Nanobody variants against a DUF111 family protein from a Saprospiraceae bacterium

Target sequence: MLETNIDDSSSELLGMEFQNGLIENGAIDFFLSSILMKKGRPGFQLSALVNKEDLHRLGAYILEHTTSIGLRYYPLDRIVLERNQFELETPFGVVSVKEVETPSGSKRYKIEHESLQNLKELHNISILRLQEEIYPLILKNRQDEKERQIN

Starting nanobody, numbered sequentially along the chain: QVQLQESGGGLVQAGDSLRLSCTTSGSTFSINDVGWFRQAPGEEREFGASITPRGITIYADSVKGRFTISRDNAKNTVYLQMNSLKAEDTAVYYCAAIMRNLRNRSDSRLYWGQGTQVTVSS

Computed backbone of the complex, before any changes:
Amino acid sequence: MLETNIDDSSSELLGMEFQNGLIENGAIDFFLSSILMKKGRPGFQLSALVNKEDLHRLGAYILEHTTSIGLRYYPLDRIVLERNQFELETPFGVVSVKEVETPSGSKRYKIEHESLQNLKELHNISILRLQEEIYPLILKNRQDEKERQIN
Amino acid sequence: QVQLQESGGGLVQAGDSLRLSCTTSGSTFSINDVGWFRQAPGEEREFGASITPRGITIYADSVKGRFTISRDNAKNTVYLQMNSLKAEDTAVYYCAAIMRNLRNRSDSRLYWGQGTQVTVSS
């Protein structure tokens, strides 16, 4: 985690261009918190989650593009669900599939809606039929993947 | 900038054959699923034929047996062979494709061509 205080009078610098630059320079996530700085001055705390290998790059970006003269950082641990996105070739075309693993080890799958909408429009096939044909293929694909990793 | 381009339209007589082509100008995109659609004056755009990346074809009943869709993946090109043309086949023909950005595999979108006129005189 990387943190710095920013003067309220500098808030114009924190617009979409700056925020895009945070992501481009390695921020996994970021947020601003309203704070009261010393001498009663209003301001913001910029907080950014970043991997260790990107720490100095992100820090340099923040110092270059804000009025901050310094920043602080510390390591932290996270609990996150394991998630994947993959593409699956089907007889009806390629779909993008989101997979999430719950803490119990259960898997959840969802075909991205835009994939279904595009196939419906292009092939003149209902979304319901596409789902009925494709979901079993997702399950078979993941079972086949699991068997390859065991061997 | 990526574009789909139809070619091969024109004026023909009933009973003639015509071959339409659909290709992309973008070398950073691949053509996956492709469909041919047509729109006669004053009508809604209608589905004609489609082809999957693996070559599975789907035809509307109105063109089945007369039209053949095929693809050349090496050239990033899809063809519509139209045989035994009838006056009622007169329309603007559009290709539509799901194209994938080779630089970002999650960036797949449906694109439409500008259309090519096919006119069948009796």

Every structure and effect described here was computed, and none rests on a binding measurement.

1. Replacing G35Q in CDR1 and I98L in CDR3 sharply reduced predicted binding. Gly35 had grazed the target's Leu122, while Ile98 rested against its Asn118 and Leu122, all on a helix. The variant could not be placed reliably, but glutamine may have been too large for the space a glycine occupied.

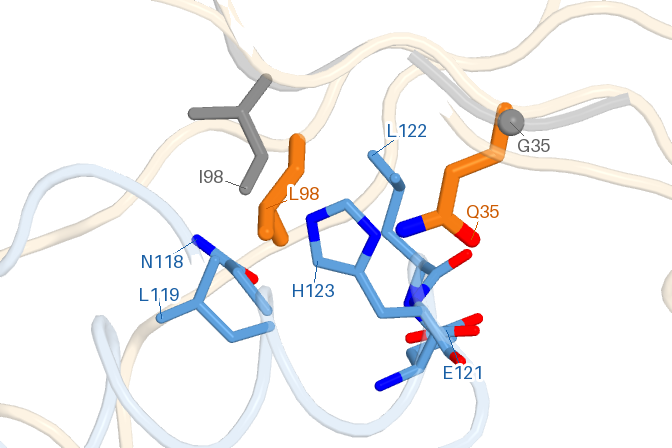
I98L and G35Q, overlaid on the earlier pose near target Asn118 and Leu122, with old side chains gray, new ones orange and target residues blue. These views use one predicted model apiece and draw its polar contacts as dashes; the discussion ignores those that don't recur across predictions.

2. With D33E and G35S in CDR1, predicted affinity fell steeply. Asp33 had lain against the target's Leu122 and His123, hydrogen-bonding to the histidine. No dependable pose emerged. Both replacements enlarged their residues, so crowding beside the helix was a possible cause.

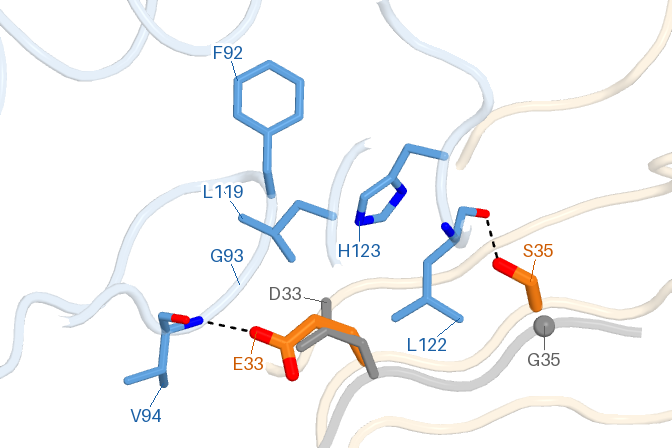
D33E and G35S near target Leu122 and His123.

3. The combination of S50T and I56L in CDR2 with R100Y in CDR3 was predicted to be harmful. Ser50 had hydrogen-bonded to the target's His123, Ile56 had touched its Pro91, and Arg100 had formed a salt bridge with its Glu87. Tyrosine could not supply that charge, although the variant's uncertain placement left the cause open.

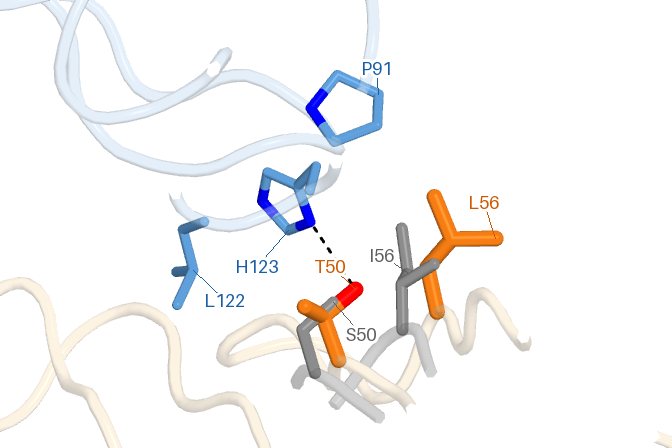
S50T and I56L near target Pro91, Leu122 and His123.

4. S30R and N32Y in CDR1, together with I56L, left predicted binding essentially unchanged. Neither CDR1 position held a lasting contact before or after. Leu56 leaned on the target's Phe92 instead of Pro91, trading one nonpolar neighbour for another in the same loop. The starting design remained the best design so far.

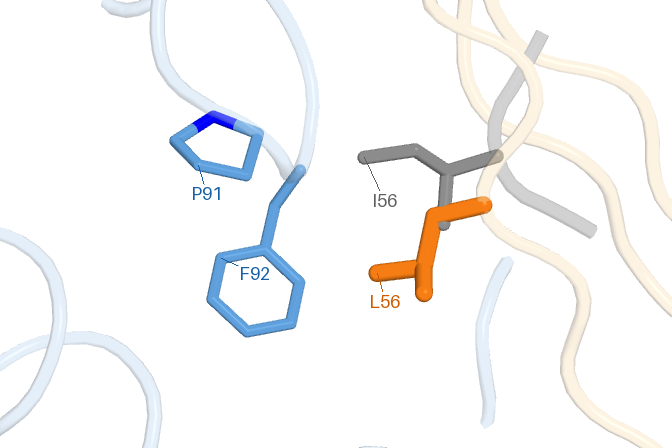
I56L beside target Pro91 and Phe92.

5. Computed binding dropped a long way with S50V and R54Y in CDR2. Valine lacked the hydroxyl that Ser50 had offered the target's His123, and tyrosine lacked the charge that paired Arg54 with its Glu89. Either loss could have mattered, and the model found no convincing arrangement for the complex.

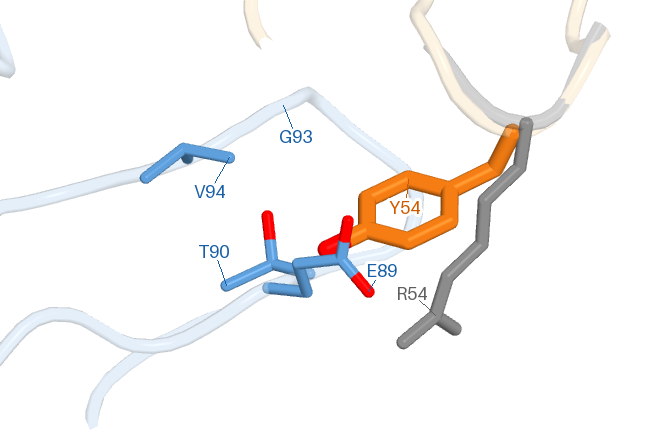
R54Y, overlaid on the earlier pose near target Glu89 and Val94.

6. The CDR1 pair F29Y and N32Y scored about level with the starting design and was not kept. Position 29 stayed out of contact, whereas Tyr32 reached the target's Val94. However, the binder's Arg54 lost its salt bridge to target Glu89 and its Asp107 came near the like-charged target Glu87, perhaps cancelling the gains.

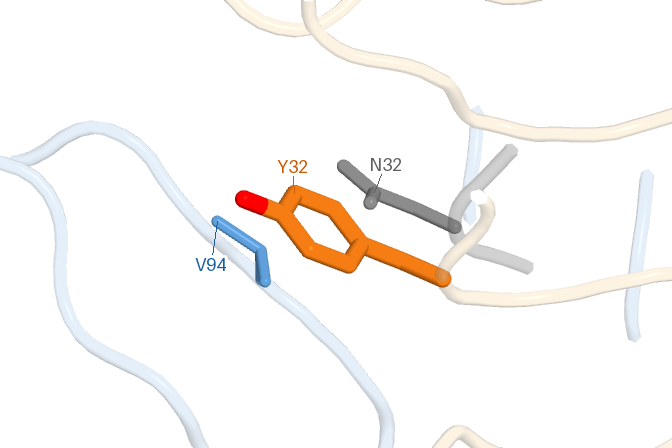
N32Y beside target Val94.

7. Predicted affinity rose with T28G and I31V in CDR1, and this variant became the best design so far. Neither position engaged the target before or after, so the effect was probably indirect, through the shape of the loop. The binder's Asn32 now touched the target's Val94, its Asp33 hydrogen-bonded to that valine's backbone, and its Pro53 met target Glu89.

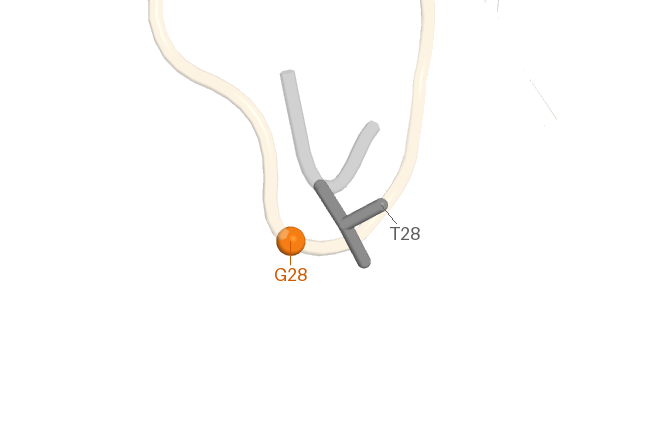
T28G, with no target residue close enough to be drawn.

8. S30R, D33A and I56L together improved predicted binding and were carried forward. Ala33 gave up the aspartate's hydrogen bonds and only brushed the target's Phe92, Gly93 and Leu122. Arg30 made no lasting contact, Leu56 stayed on target Pro91, and the binder's Thr52 gained a hydrogen bond to target Glu89. Removing a carboxylate from largely nonpolar surroundings may have helped, but D33A was never tested alone.

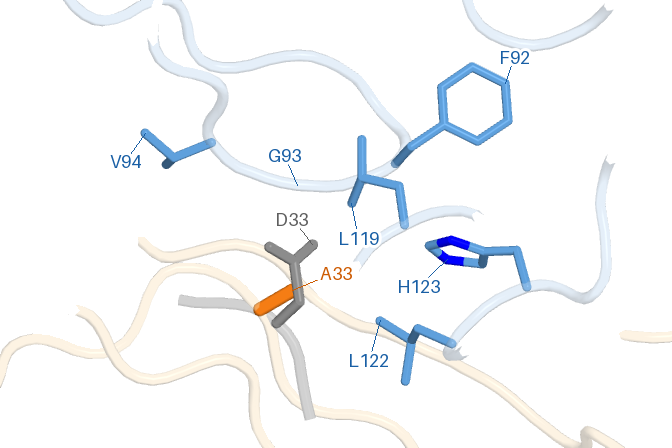
D33A among target Phe92, Gly93, Val94, Leu122 and His123.

9. A variant carrying S50P in CDR2 and S108Y in CDR3 scored far below the best design so far. Ser50 had hydrogen-bonded to the target's His123, and Ser108 to its Asn118. Proline could not donate such a bond, and tyrosine would have carried its hydroxyl much farther out. With no trustworthy pose, these explanations remained tentative.

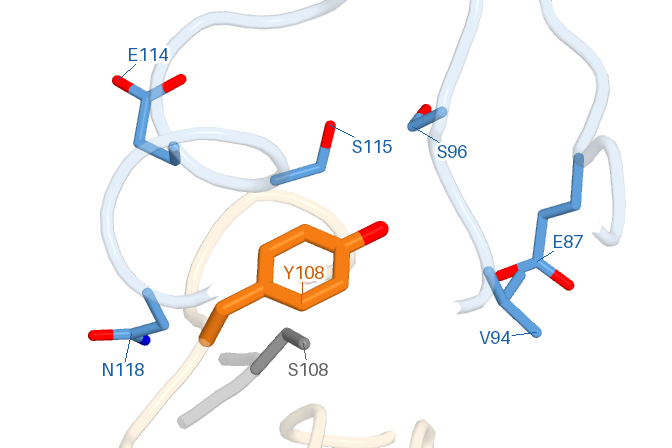
S108Y near target Glu114, Ser115 and Asn118.

10. N32G and L56I were predicted to be very harmful. Gly32 lost the asparagine's contact with the target's Val94, while Ile56 still met its Pro91. The binder shifted, and its Thr52 let go of target Glu89. Since isoleucine had served at position 56 earlier, loosening of CDR1 by glycine seemed the likelier cause.

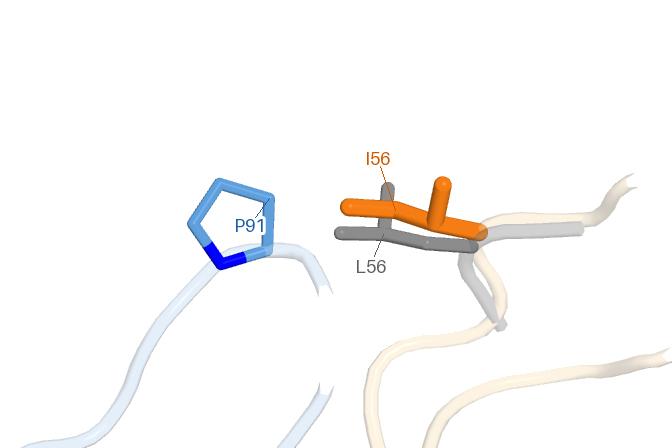
L56I beside target Pro91, with the old binder overlaid on the new pose.

11. F29Y and N32Y, now made in the altered CDR1, raised computed binding and gave a new best design so far. Position 29 again stayed clear. Where Asn32 had merely touched the target's Val94, Tyr32 lay against both Val94 and Glu87, hydrogen-bonded to the glutamate, and paired backbone to backbone with the valine. The binder's Arg30 gained a salt bridge to target Glu87, and its Arg100 switched from there to target Glu112. The same pair had been neutral in variant 6, so the intervening replacements presumably positioned the loop to use it.

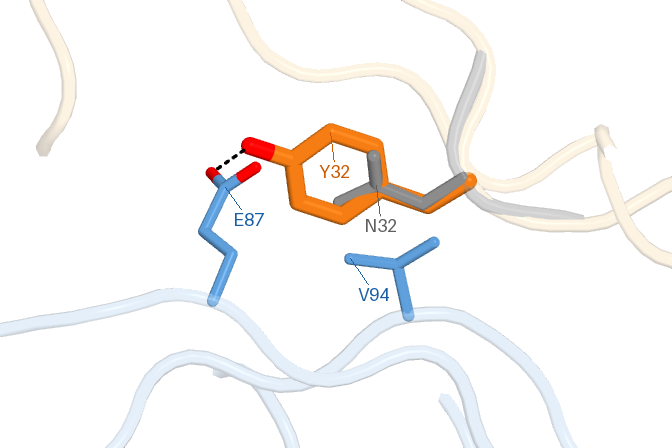
N32Y beside target Glu87 and Val94.

12. Predicted binding was greatly reduced by L56F in CDR2 and L110F in CDR3. The phenylalanines kept the leucines' partners, target Pro91 for position 56 and target Glu121 and Leu122 for position 110. Elsewhere, the binder's Ile58 left target Pro91 and its salt bridges were rearranged. The larger rings may have disturbed the fit, though the contacts did not fully explain so large a drop.

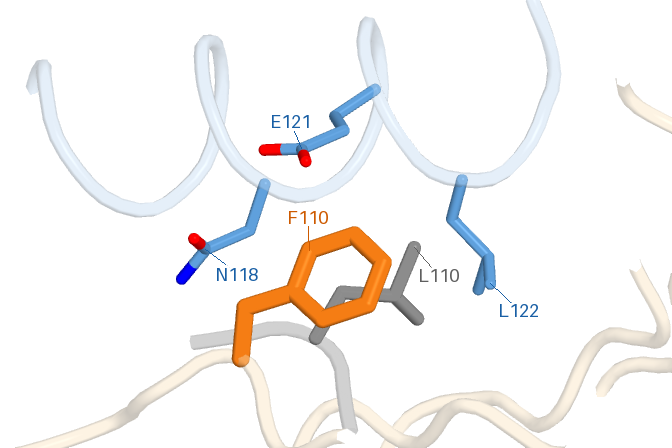
L110F beside target Asn118, Glu121 and Leu122.

13. With T52S in CDR2 and I98V and S108H in CDR3, computed binding went down markedly. Ser52 hydrogen-bonded to the backbone of the target's Pro91 instead of to Glu89, and the shorter Val98 no longer reached target Leu119. His108 gained a hydrogen bond to target Glu112 but kept only the backbone bond to Asn118. The binder's Tyr32 also lost its backbone pairing, suggesting a weaker grip on both strand and helix.

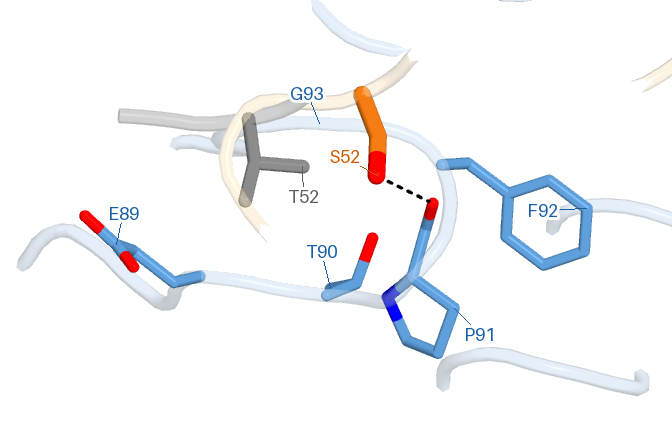
T52S near target Glu89, Pro91 and Phe92.

14. T52I in CDR2, with R105D and R109K in CDR3, caused a large fall in predicted affinity. Isoleucine removed the hydroxyl with which Thr52 had bonded to the target's Glu89, and aspartate reversed the charge that had paired Arg105 with its Glu87. Arg109 had only skimmed target Asn118. The pose was unresolved, but both of the first two changes looked ill suited to an acidic surface.

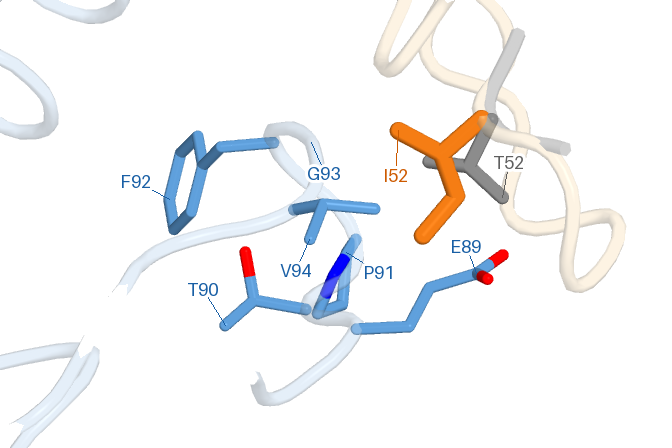
T52I, overlaid on the earlier pose near target Glu89 and Pro91.

15. L56H in CDR2 and A96Y at the base of CDR3 lowered predicted binding severely. Leu56 had covered the target's Pro91, and Ala96 had just reached its Leu122. No reliable complex was obtained. Histidine may have been a poorer partner for proline here, or tyrosine may have lacked room.

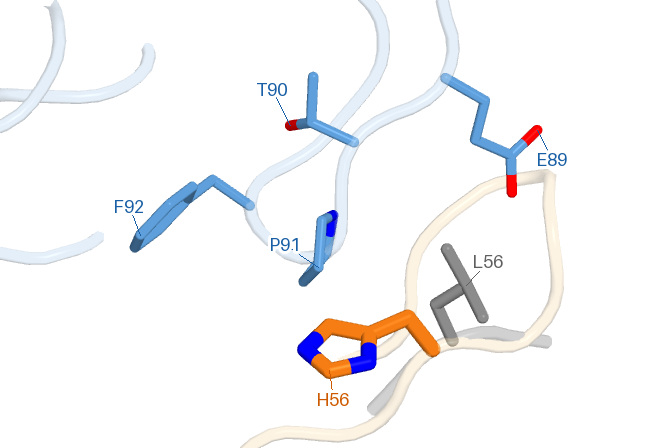
L56H, overlaid on the earlier pose near target Pro91 and Phe92.

16. The variant with P53E and R54S in CDR2 and S108T in CDR3 scored far below the best design so far. Pro53 had rested on the target's Val94, whereas Glu53 sat near its Glu89, and Ser54 could not replace the arginine's salt bridge to that glutamate. Thr108 left target Asn118 for Val94 as the binder shifted, and the binder's Arg30 and Tyr32 lost target Glu87. Charge repulsion plausibly contributed.

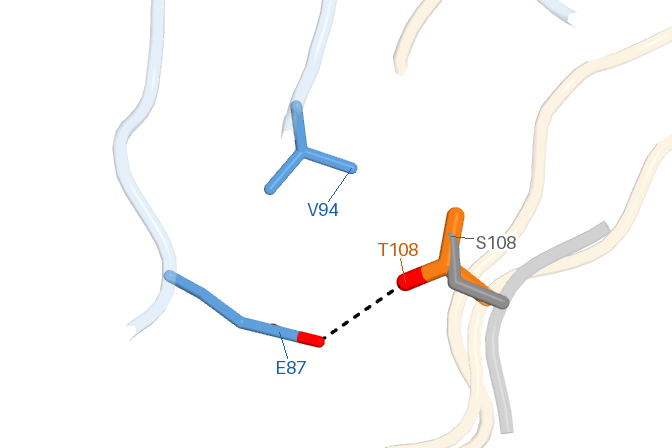
S108T with target Glu87 and Val94, the old binder overlaid on the new pose.

Variant 11 was the best design overall, carrying T28G, F29Y, S30R, I31V, N32Y, D33A and I56L. Its predicted binding was far above that of the starting design, although its interface was modelled with only moderate confidence.

Final sequence: QVQLQESGGGLVQAGDSLRLSCTTSGSGYRVYAVGWFRQAPGEEREFGASITPRGLTIYADSVKGRFTISRDNAKNTVYLQMNSLKAEDTAVYYCAAIMRNLRNRSDSRLYWGQGTQVTVSS

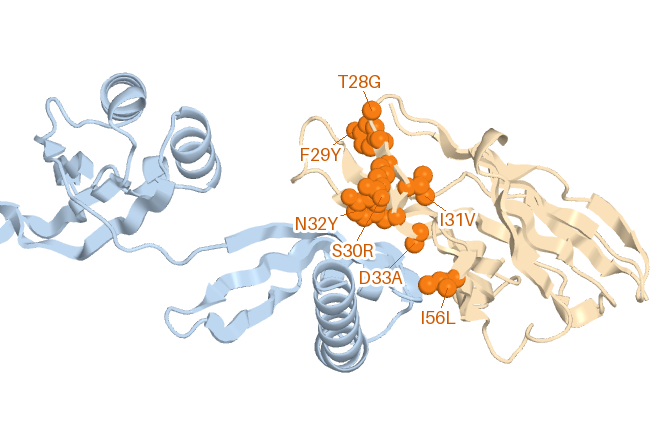
The final complex, with the target pale blue, the binder pale orange and side chains that differ from the start as orange spheres.

The predictions favored a binder that met the target's acidic residues with positive charges and hydroxyl groups: Arg30, Arg105 and Tyr32 at Glu87, Arg54 and Thr52 at Glu89, and Arg100 at Glu112. Given a suitable CDR1, Tyr32 also paired with the target strand at Val94. The target's Pro91 and Phe92 suited medium aliphatic side chains, the binder's Leu56 and Ile58. Along the target helix, the binder's Phe37, Ile98 and Leu110 gathered around Leu122, its Phe47 met His123, and its Ser108 hydrogen-bonded to Asn118.

The predictions also favored keeping binder positions 33, 35 and 96 small and retaining Ser50. They argued against acidic side chains facing the target's glutamates, glycine at binder position 32, and larger rings at 56, 108 and 110. Because every variant combined replacements, these single-position preferences remained inferences.